An aspartate on a loop, with leucines close by, marked the site studied here on a lipocalin-like domain-containing protein from an Acidobacteriota bacterium. The binder was a nanobody of 114 residues. Every structure and binding effect described here was predicted by computation, and none was measured.

Target sequence: MLAMSVVPSSVRAACTNHTGAGTWGFSTSGSIPAIGAVAATGIFTQDVSGKITGKQTRSLNGDIADETFTGTGTINPDCTGTATIQVFESGVLVRTTTLNVVYDDGGREARAVFTSLVLADGTSLPTIITFEARRVFPKKSD

Starting nanobody: QVQLVESGGGLVQVGGSLRLSCVVSGSVGLILFMGWYRQAPGKRREMVADISLLGITDYAGSVKGRFTISRDNAKKTSYLQMNNVKPEDTGVYYCRLQSRRVYWGQGTQVTVSS

Structure prediction before any mutation:
């Protein structure tokens, strides 16, 4: 009565904490309906523990500001994940955001949607903002 | 240094009208929201009206249809048009703005008399 359950051929899509580790260039675009259209571009690093640090230039209805951010990310084996990001202007916390993320292209790219935005005073604002990222320094392969 | 300067407060008869102004000076960056709050003696400060950068407004139920908030983004100014005022509108009116931080004005007195 031995079950002949051979381990199925695995799909090589499994992700780990290493999937997010590295240096990433990114853009965001969309809107905050109460405030206006938004776009940003920047760079961040994520370590194997999920710690995120970075900087960006953002446009909000054409108003340009430089911002820094810190945060944490979690990556699931199915290559989905989440991130929580604290954003600063001139050292002052201006908002906290959360994102749902998908890693694809063998972990060379990531895409996401913002799932929350909370201003420093606790005000929550709806968003329609997407995020696209690619590794700055992909592993050399041939 | 950021300053919020309110003007237009004073005495107004029941059923009358009054227009408050708030001018922002100093470097605050992008002003996401401008608003007006009020406080009567012995009561909590309450929201009266708020207006987003895109002109989306929100009002306390007690003032809907009587008060109108507007803003001039180029002048960094908000206005509260108070029409058909009632005795319960008496209080100190505070300008509020939300940018990187929340800033408050020092307040202007509105007194509704019969």
């Amino acid at each position: 009565m031995l079950a002949m359950s051979v381990v199925p051929s695995s799909v090589r899509a499994a992700c780990t904490n290493h999937t997010g580790a590295g240096t990433w260039g990114f853009s965001t675009s969309g809107s905050i309906p109460a405030i206006g259209a938004v776009a940003a571009t920047g760079i961040f690093t994520q370590d194997v523990s999920g710690k995120i640090t970075g900087k960006q230039t953002r446009s909000l209805n054409g108003d340009i500001a430089d911002e820094t951010f810190t945060g944490t990310g979690t990556i699931n084996p199915d290559c989905t994940g989440t991130a929580t990001i604290q954003v600063f202007e001139s050292g002052v916390l201006v908002r906290t955001t959360t994102l749902n993320v998908v890693y694809d292209d063998g972990g060379r790219e990531a895409r996401a949607v913002f799932t929350s935005l909370v201003l420093a005073d606790g005000t929550s604002l709806p968003t329609i903002i997407t995020f696209e990222a690619r590794r700055v320094f992909p592993k050399k392969s041939d | 240094q950021v300053q919020l300067v309110e003007s237009g407060g004073g005495l107004v008869q029941v059923g009358g009208s009054l227009r408050l102004s708030c001018v922002v000076s100093g470097s605050v960056g992008l002003i996401l929201f401008m608003g007006w709050y009020r406080q009567a003696p012995g009561k909590r400060r309450e929201m009266v009206a708020d207006i987003s950068l895109l002109g989306i407004t929100d009002y306390a139920g007690s003032v809907k249809g009587r008060f109108t908030i507007s803003r001039d983004n180029a002048k960094k100014t908000s206005y509260l048009q108070m029409n058909n005022v009632k005795p319960e509108d008496t209080g100190v009116y505070y300008c509020r703005l939300q940018s990187r931080r929340v800033y408050w004005g020092q307040g202007t007195q509105v007194t509704v008399s019969s």

Residues are numbered sequentially along each chain, without an antibody numbering scheme. At the start, the nanobody's CDR1 and CDR2 gathered around the target's Ala34 and Ile35 loop, with CDR1 also reaching Leu60, Asp63 and Leu125. CDR3 met the aspartate, Asp121, along with Leu119, Glu89 and Val94. Each candidate was built on the best design so far and compared with it.

Binding to the target under p.Arg100Thr, in CDR3, was predicted to be impaired. The nanobody's Arg100 had lain against the target's Glu89 and Val94, whereas the threonine variant could not be placed reliably. Threonine is short and branches close to the backbone, so it may have lacked the reach to cover these residues. The starting design was kept.

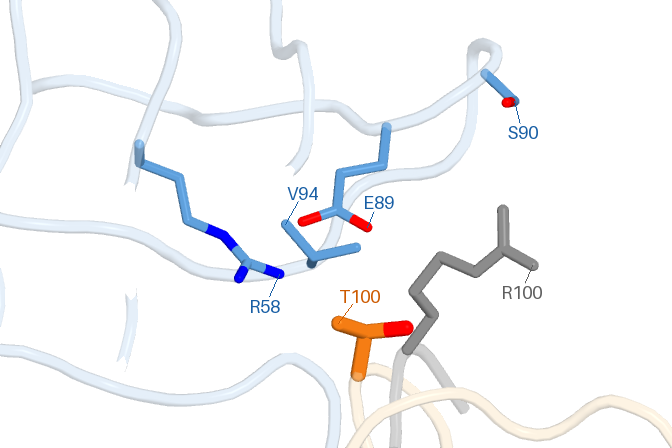
Substitution p.Arg100Thr near the target's Arg58, Glu89 and Val94, with the old side chain gray, the new one orange and target residues blue. Throughout, dashed lines are the polar contacts of just the one model drawn; only those that persist from model to model count as bonds in the text.

What p.Leu54Tyr, in CDR2, did to predicted binding was reduce it. The leucine had rested on the target's Ala34 and Ile35, and with tyrosine no dependable arrangement of the complex emerged. A large, rigid ring was perhaps hard to accommodate so near that loop.

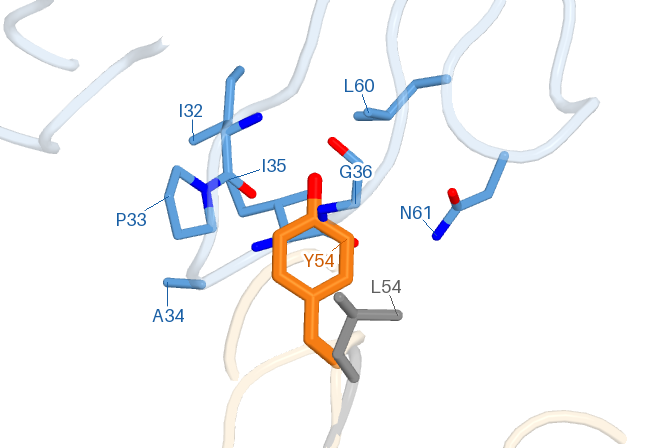
The p.Leu54Tyr variant laid onto the earlier design's pose, with target residues Ile32 to Gly36 and Leu60.

In models of the complex, the p.Arg100Leu variant bound about as favorably as the starting design, which stayed in place. Leucine touched the target's Glu89 and Val94 just as arginine had. Read alongside the threonine result, this suggested that a sufficiently long hydrocarbon portion mattered more here than a positive charge.

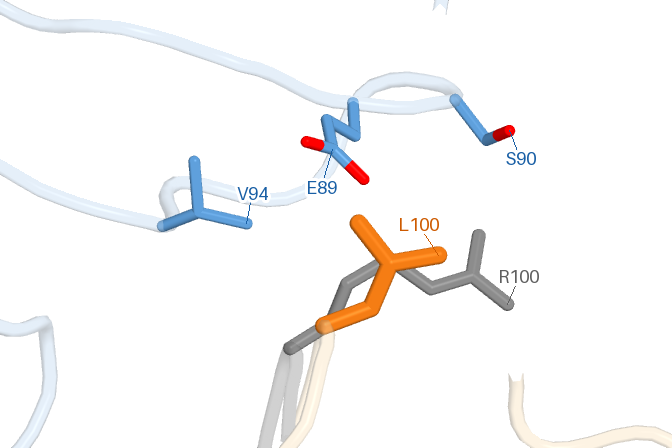
Substitution p.Arg100Leu beside the target's Glu89, Ser90 and Val94.

Next came p.Thr57Ile+p.Gln98Leu, and predicted binding improved greatly. Position 57, in CDR2, made no lasting contact with the target as either residue. In CDR3, Gln98 had touched the target's Leu119, while Leu98 touched both Leu119 and Asp121. Replacing a polar amide with a hydrophobic side chain next to a leucine was a plausible source of the gain, but neither substitution was tested alone, so the credit could not be divided. Both were carried forward.

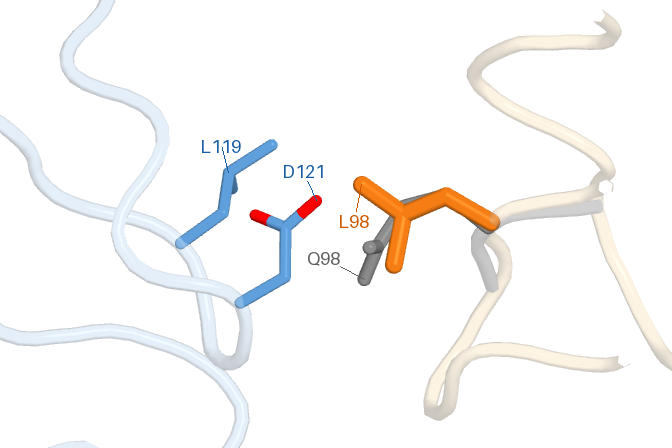
The p.Gln98Leu substitution of this pair, with the target's Leu119 and Asp121.

Modelled binding after p.Leu98Glu was far worse than that of the best design so far. The leucine's contacts with the target's Leu119 and Asp121 gave way to an uncertain pose. Glutamate would have put a negative charge beside both a hydrophobic side chain and another acid, a poor match for either.

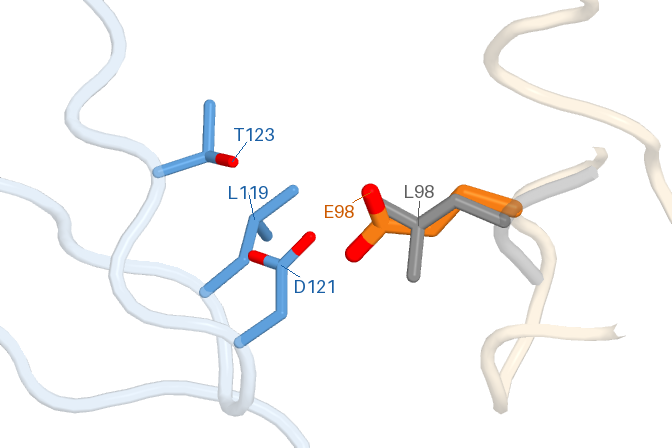
Substitution p.Leu98Glu with the target's Leu119, Asp121 and Thr123.

The p.Leu98Arg variant showed sharply reduced binding in the prediction. Arginine might in principle have paired with the target's Asp121, yet no convincing complex replaced the one in which leucine touched that residue and Leu119. Since both charges fared badly, the position appeared to prefer a nonpolar side chain, and Leu98 stayed.

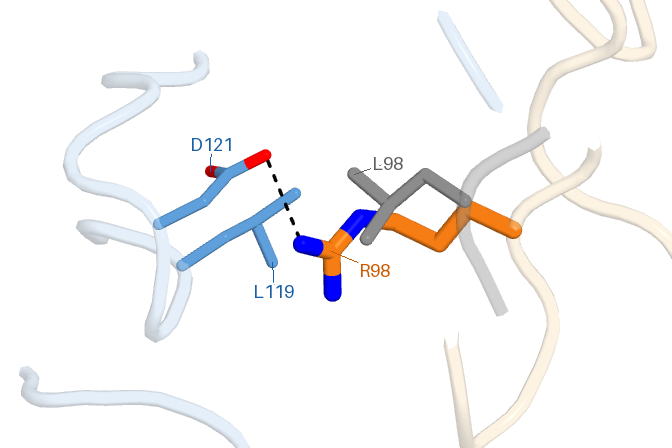
Substitution p.Leu98Arg with the target's Leu119 and Asp121.

Binding under p.Leu32His, in CDR1, was predicted to be severely impaired. In the best design so far, the nanobody's Leu32 touched both Ile35 and Leu119 of the target, linking two hydrophobic parts of the site. The histidine variant had no trustworthy pose. Its flat, polar ring probably suited these aliphatic neighbours poorly.

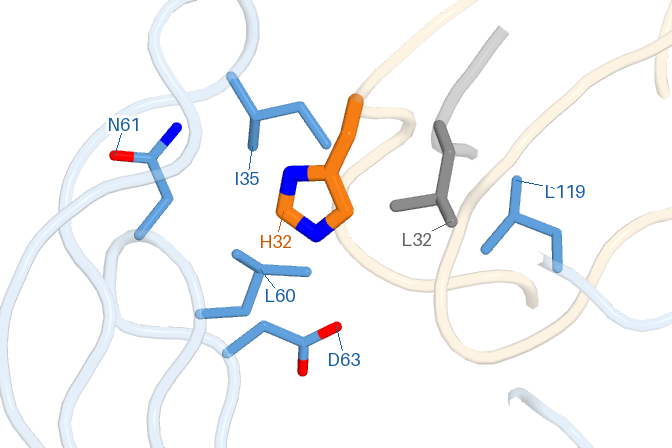
Substitution p.Leu32His among the target's Ile35, Leu60, Asp63 and Leu119.

The computed effect of p.Arg96Gln, in CDR3, was to weaken binding. The nanobody's Arg96 had formed a salt bridge with the target's Asp121, which glutamine only grazed. Shorter and uncharged, glutamine could not supply the ion pair, and this likely explained the decline.

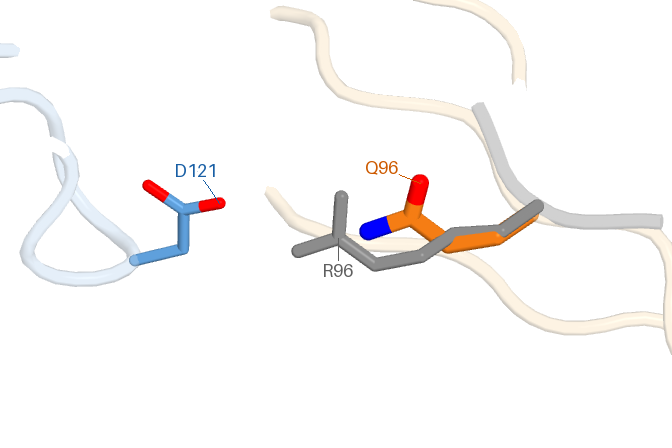
Substitution p.Arg96Gln opposite the target's Asp121.

In the modelled complex, the p.Leu30Pro variant bound roughly as well as the best design so far. Proline kept the leucine's contacts from CDR1 to the target's Leu60 and Asp63. Its compact, nonpolar ring seemed to be enough, and its constraint on the backbone was apparently tolerated. With nothing gained, Leu30 remained.

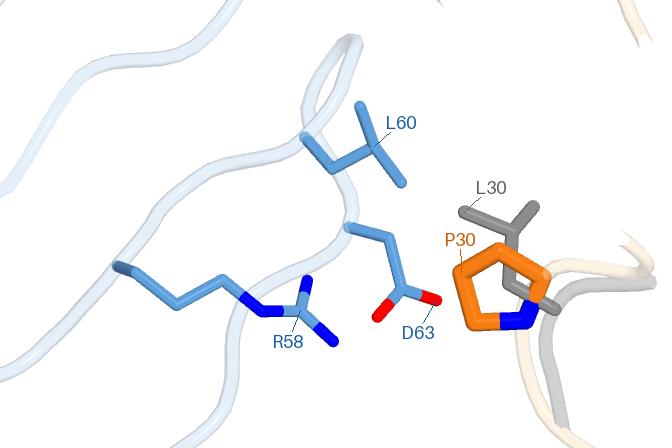
Substitution p.Leu30Pro near the target's Arg58, Leu60 and Asp63.

For p.Arg96Asp, the prediction was that binding worsened greatly. The salt bridge to the target's Asp121 was gone, and the nanobody could no longer be positioned with confidence. Neutral glutamine had cost less, an order consistent with electrostatics: removing the positive charge lost an attraction, and reversing it probably added repulsion.

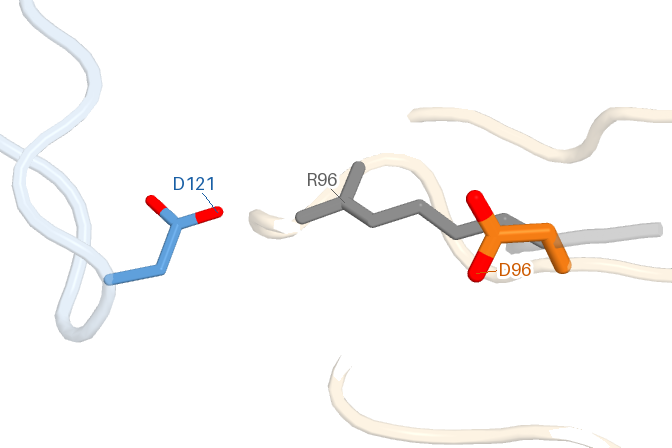
Substitution p.Arg96Asp opposite the target's Asp121.

Predicted binding after p.Ser52Val, in CDR2, was worse than that of the best design so far. The nanobody's Ser52 had nestled against the target's Ala34 and hydrogen-bonded to its backbone. Valine, which has no hydroxyl, lost the bond and scarcely reached Ala34. Elsewhere, the nanobody's Phe33 lost contact with the target's Ile35 and Leu125, and Arg100 lost a salt bridge it had by then formed with Glu89. The serine may therefore have helped seat the wider interface.

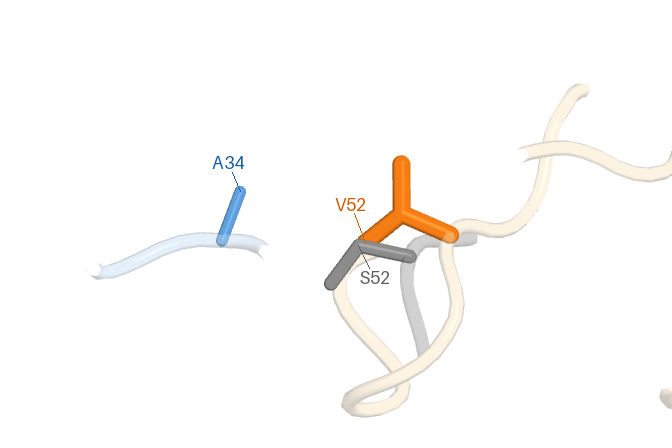
Substitution p.Ser52Val beside the target's Ala34.

The p.Leu30Lys variant showed much weaker computed binding. Where leucine had lain against the target's Leu60 and Asp63, lysine yielded no reliable pose. A nearby acid was thus no guarantee that a base would help. Given that proline had been tolerated, nonpolar contact with Leu60 was probably what this position needed.

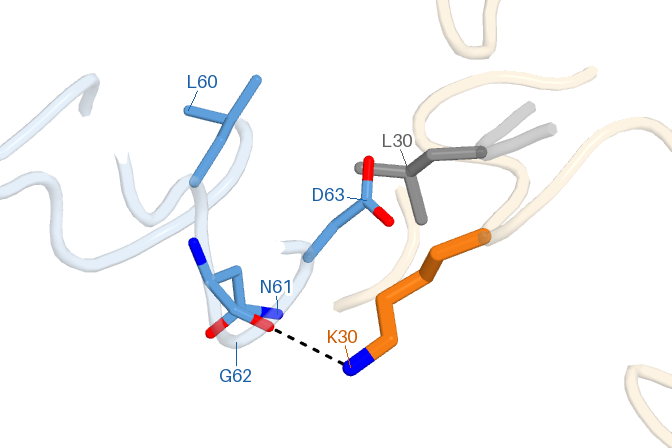
Substitution p.Leu30Lys with target residues Leu60 to Asp63.

Binding under p.Leu30Tyr+p.Leu54Tyr was predicted to be heavily impaired. The nanobody's Leu30 had touched the target's Leu60 and Asp63. Its Leu54 now lay against Ala34, Ile35 and Gly36, with a backbone-to-backbone hydrogen bond to Ala34. With both tyrosines present, the pose was unresolved. Tyr54 had already been unfavorable alone in the starting design, so this candidate could not establish whether Tyr30 was harmful in itself.

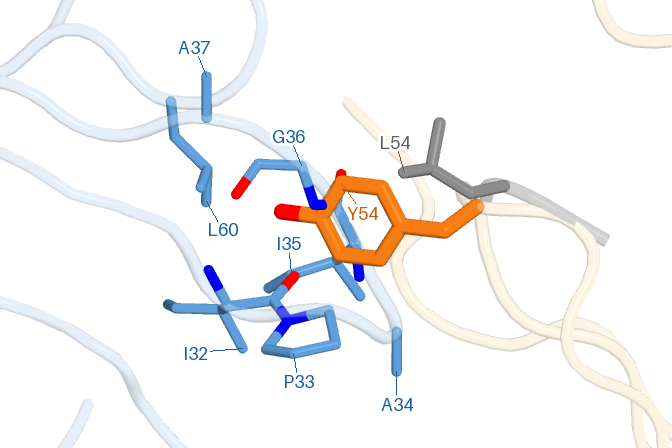
The p.Leu54Tyr substitution of this pair, with the variant laid onto the earlier design's pose, near target residues Ile32 to Ala37 and Leu60.

What p.Ser52Leu did to modelled binding was lower it. Leucine still touched the target's Ala34 but could not make serine's hydrogen bond. The nanobody's Phe33 again lost the target's Ile35 and Leu125, this time picking up Thr123. Two hydrophobic replacements of different shapes had now fallen short, pointing to the missing hydroxyl as the shared cause.

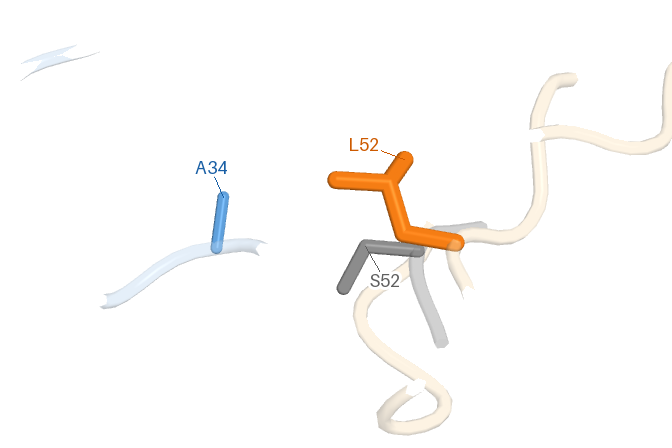
Substitution p.Ser52Leu beside the target's Ala34.

In the computed complex, the p.Leu32Ile variant bound more favorably than the best design so far, and it took over that role. Isoleucine touched the same target residues as leucine, Ile35 and Leu119. Meanwhile, the nanobody's Ile56 gained contact with the target's Pro33, and the nanobody's Phe33 lost contact with Ile35. These exchanges did not clearly explain the gain. Unlike histidine, isoleucine kept the position aliphatic, and its different branching may have fitted more snugly.

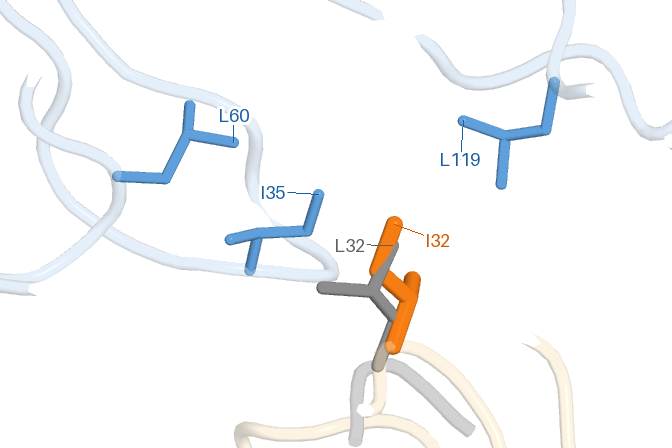
Substitution p.Leu32Ile among the target's Ile35, Leu60 and Leu119.

With p.Leu54Ala, predicted binding improved, and the substitution was carried forward. Alanine kept the backbone hydrogen bond to the target's Ala34 and the contacts with Ala34 and Ile35, giving up only Gly36. Less contact thus accompanied a better result. Together with the tyrosine outcome, this suggested that the position worked largely through its backbone, and that a small side chain let CDR2 settle more easily against the target loop.

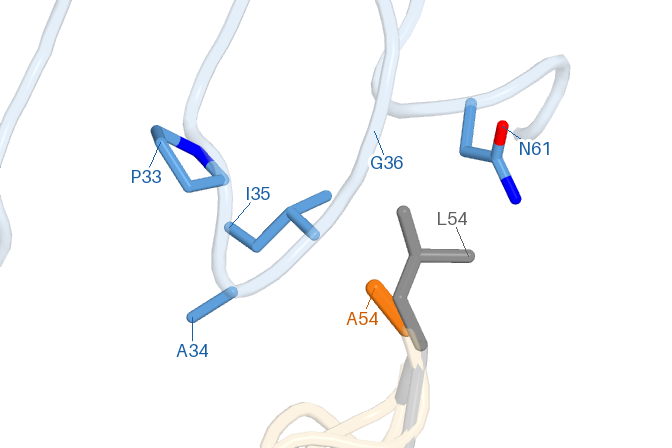
Substitution p.Leu54Ala with target residues Pro33 to Gly36 and Asn61.

Expected binding after p.Ser52Thr was on par with that of the best design so far. Threonine preserved both the contact with the target's Ala34 and the hydrogen bond to its backbone, while the nanobody's Phe33 gained Thr123. Threonine resembles valine in shape but carries a hydroxyl, so their different outcomes supported the importance of that bond. Ser52 was retained.

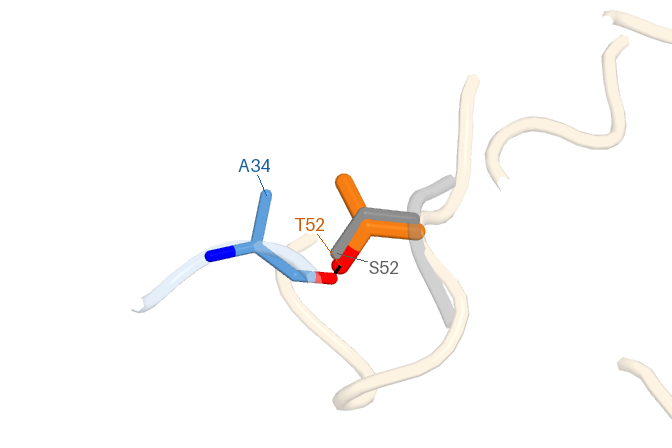
Substitution p.Ser52Thr beside the target's Ala34.

The best design overall carried p.Leu32Ile+p.Leu54Ala+p.Thr57Ile+p.Gln98Leu. It was predicted to bind far better than the starting nanobody, with a confidently modelled interface.

Final nanobody: QVQLVESGGGLVQVGGSLRLSCVVSGSVGLIIFMGWYRQAPGKRREMVADISLAGIIDYAGSVKGRFTISRDNAKKTSYLQMNNVKPEDTGVYYCRLLSRRVYWGQGTQVTVSS

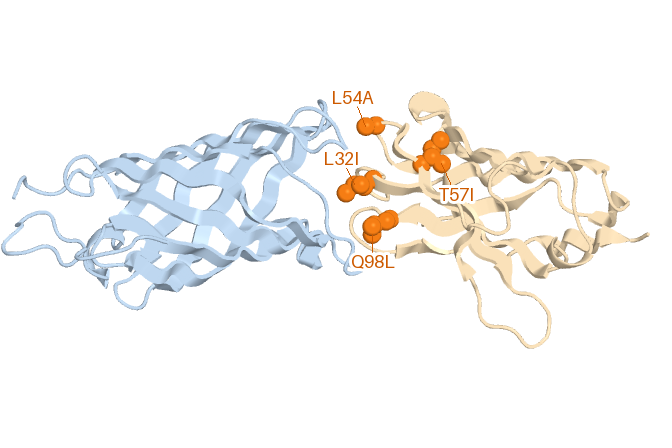
The whole final complex, with the target pale blue, the nanobody pale orange and the side chains that differ from the start shown as orange spheres.

Against this target, the predictions favored aliphatic side chains around Ile35 and Leu119: isoleucine at nanobody position 32 and leucine at 98, the latter introduced together with Ile57. They favored arginine at 96 to pair with the target's Asp121. Along the target's Ala34 loop, they favored serine or threonine at nanobody position 52 to bond to the backbone, and a small alanine at 54. Leucine or proline served at 30, against the target's Leu60, and arginine or leucine at 100, against Glu89 and Val94. They disfavored histidine at 32, tyrosine at 54, threonine at 100, and loss of the hydroxyl at 52 or the positive charge at 96. Charged residues at 30 and 98 fared especially badly in the models, even where a target aspartate lay close enough to look like a partner.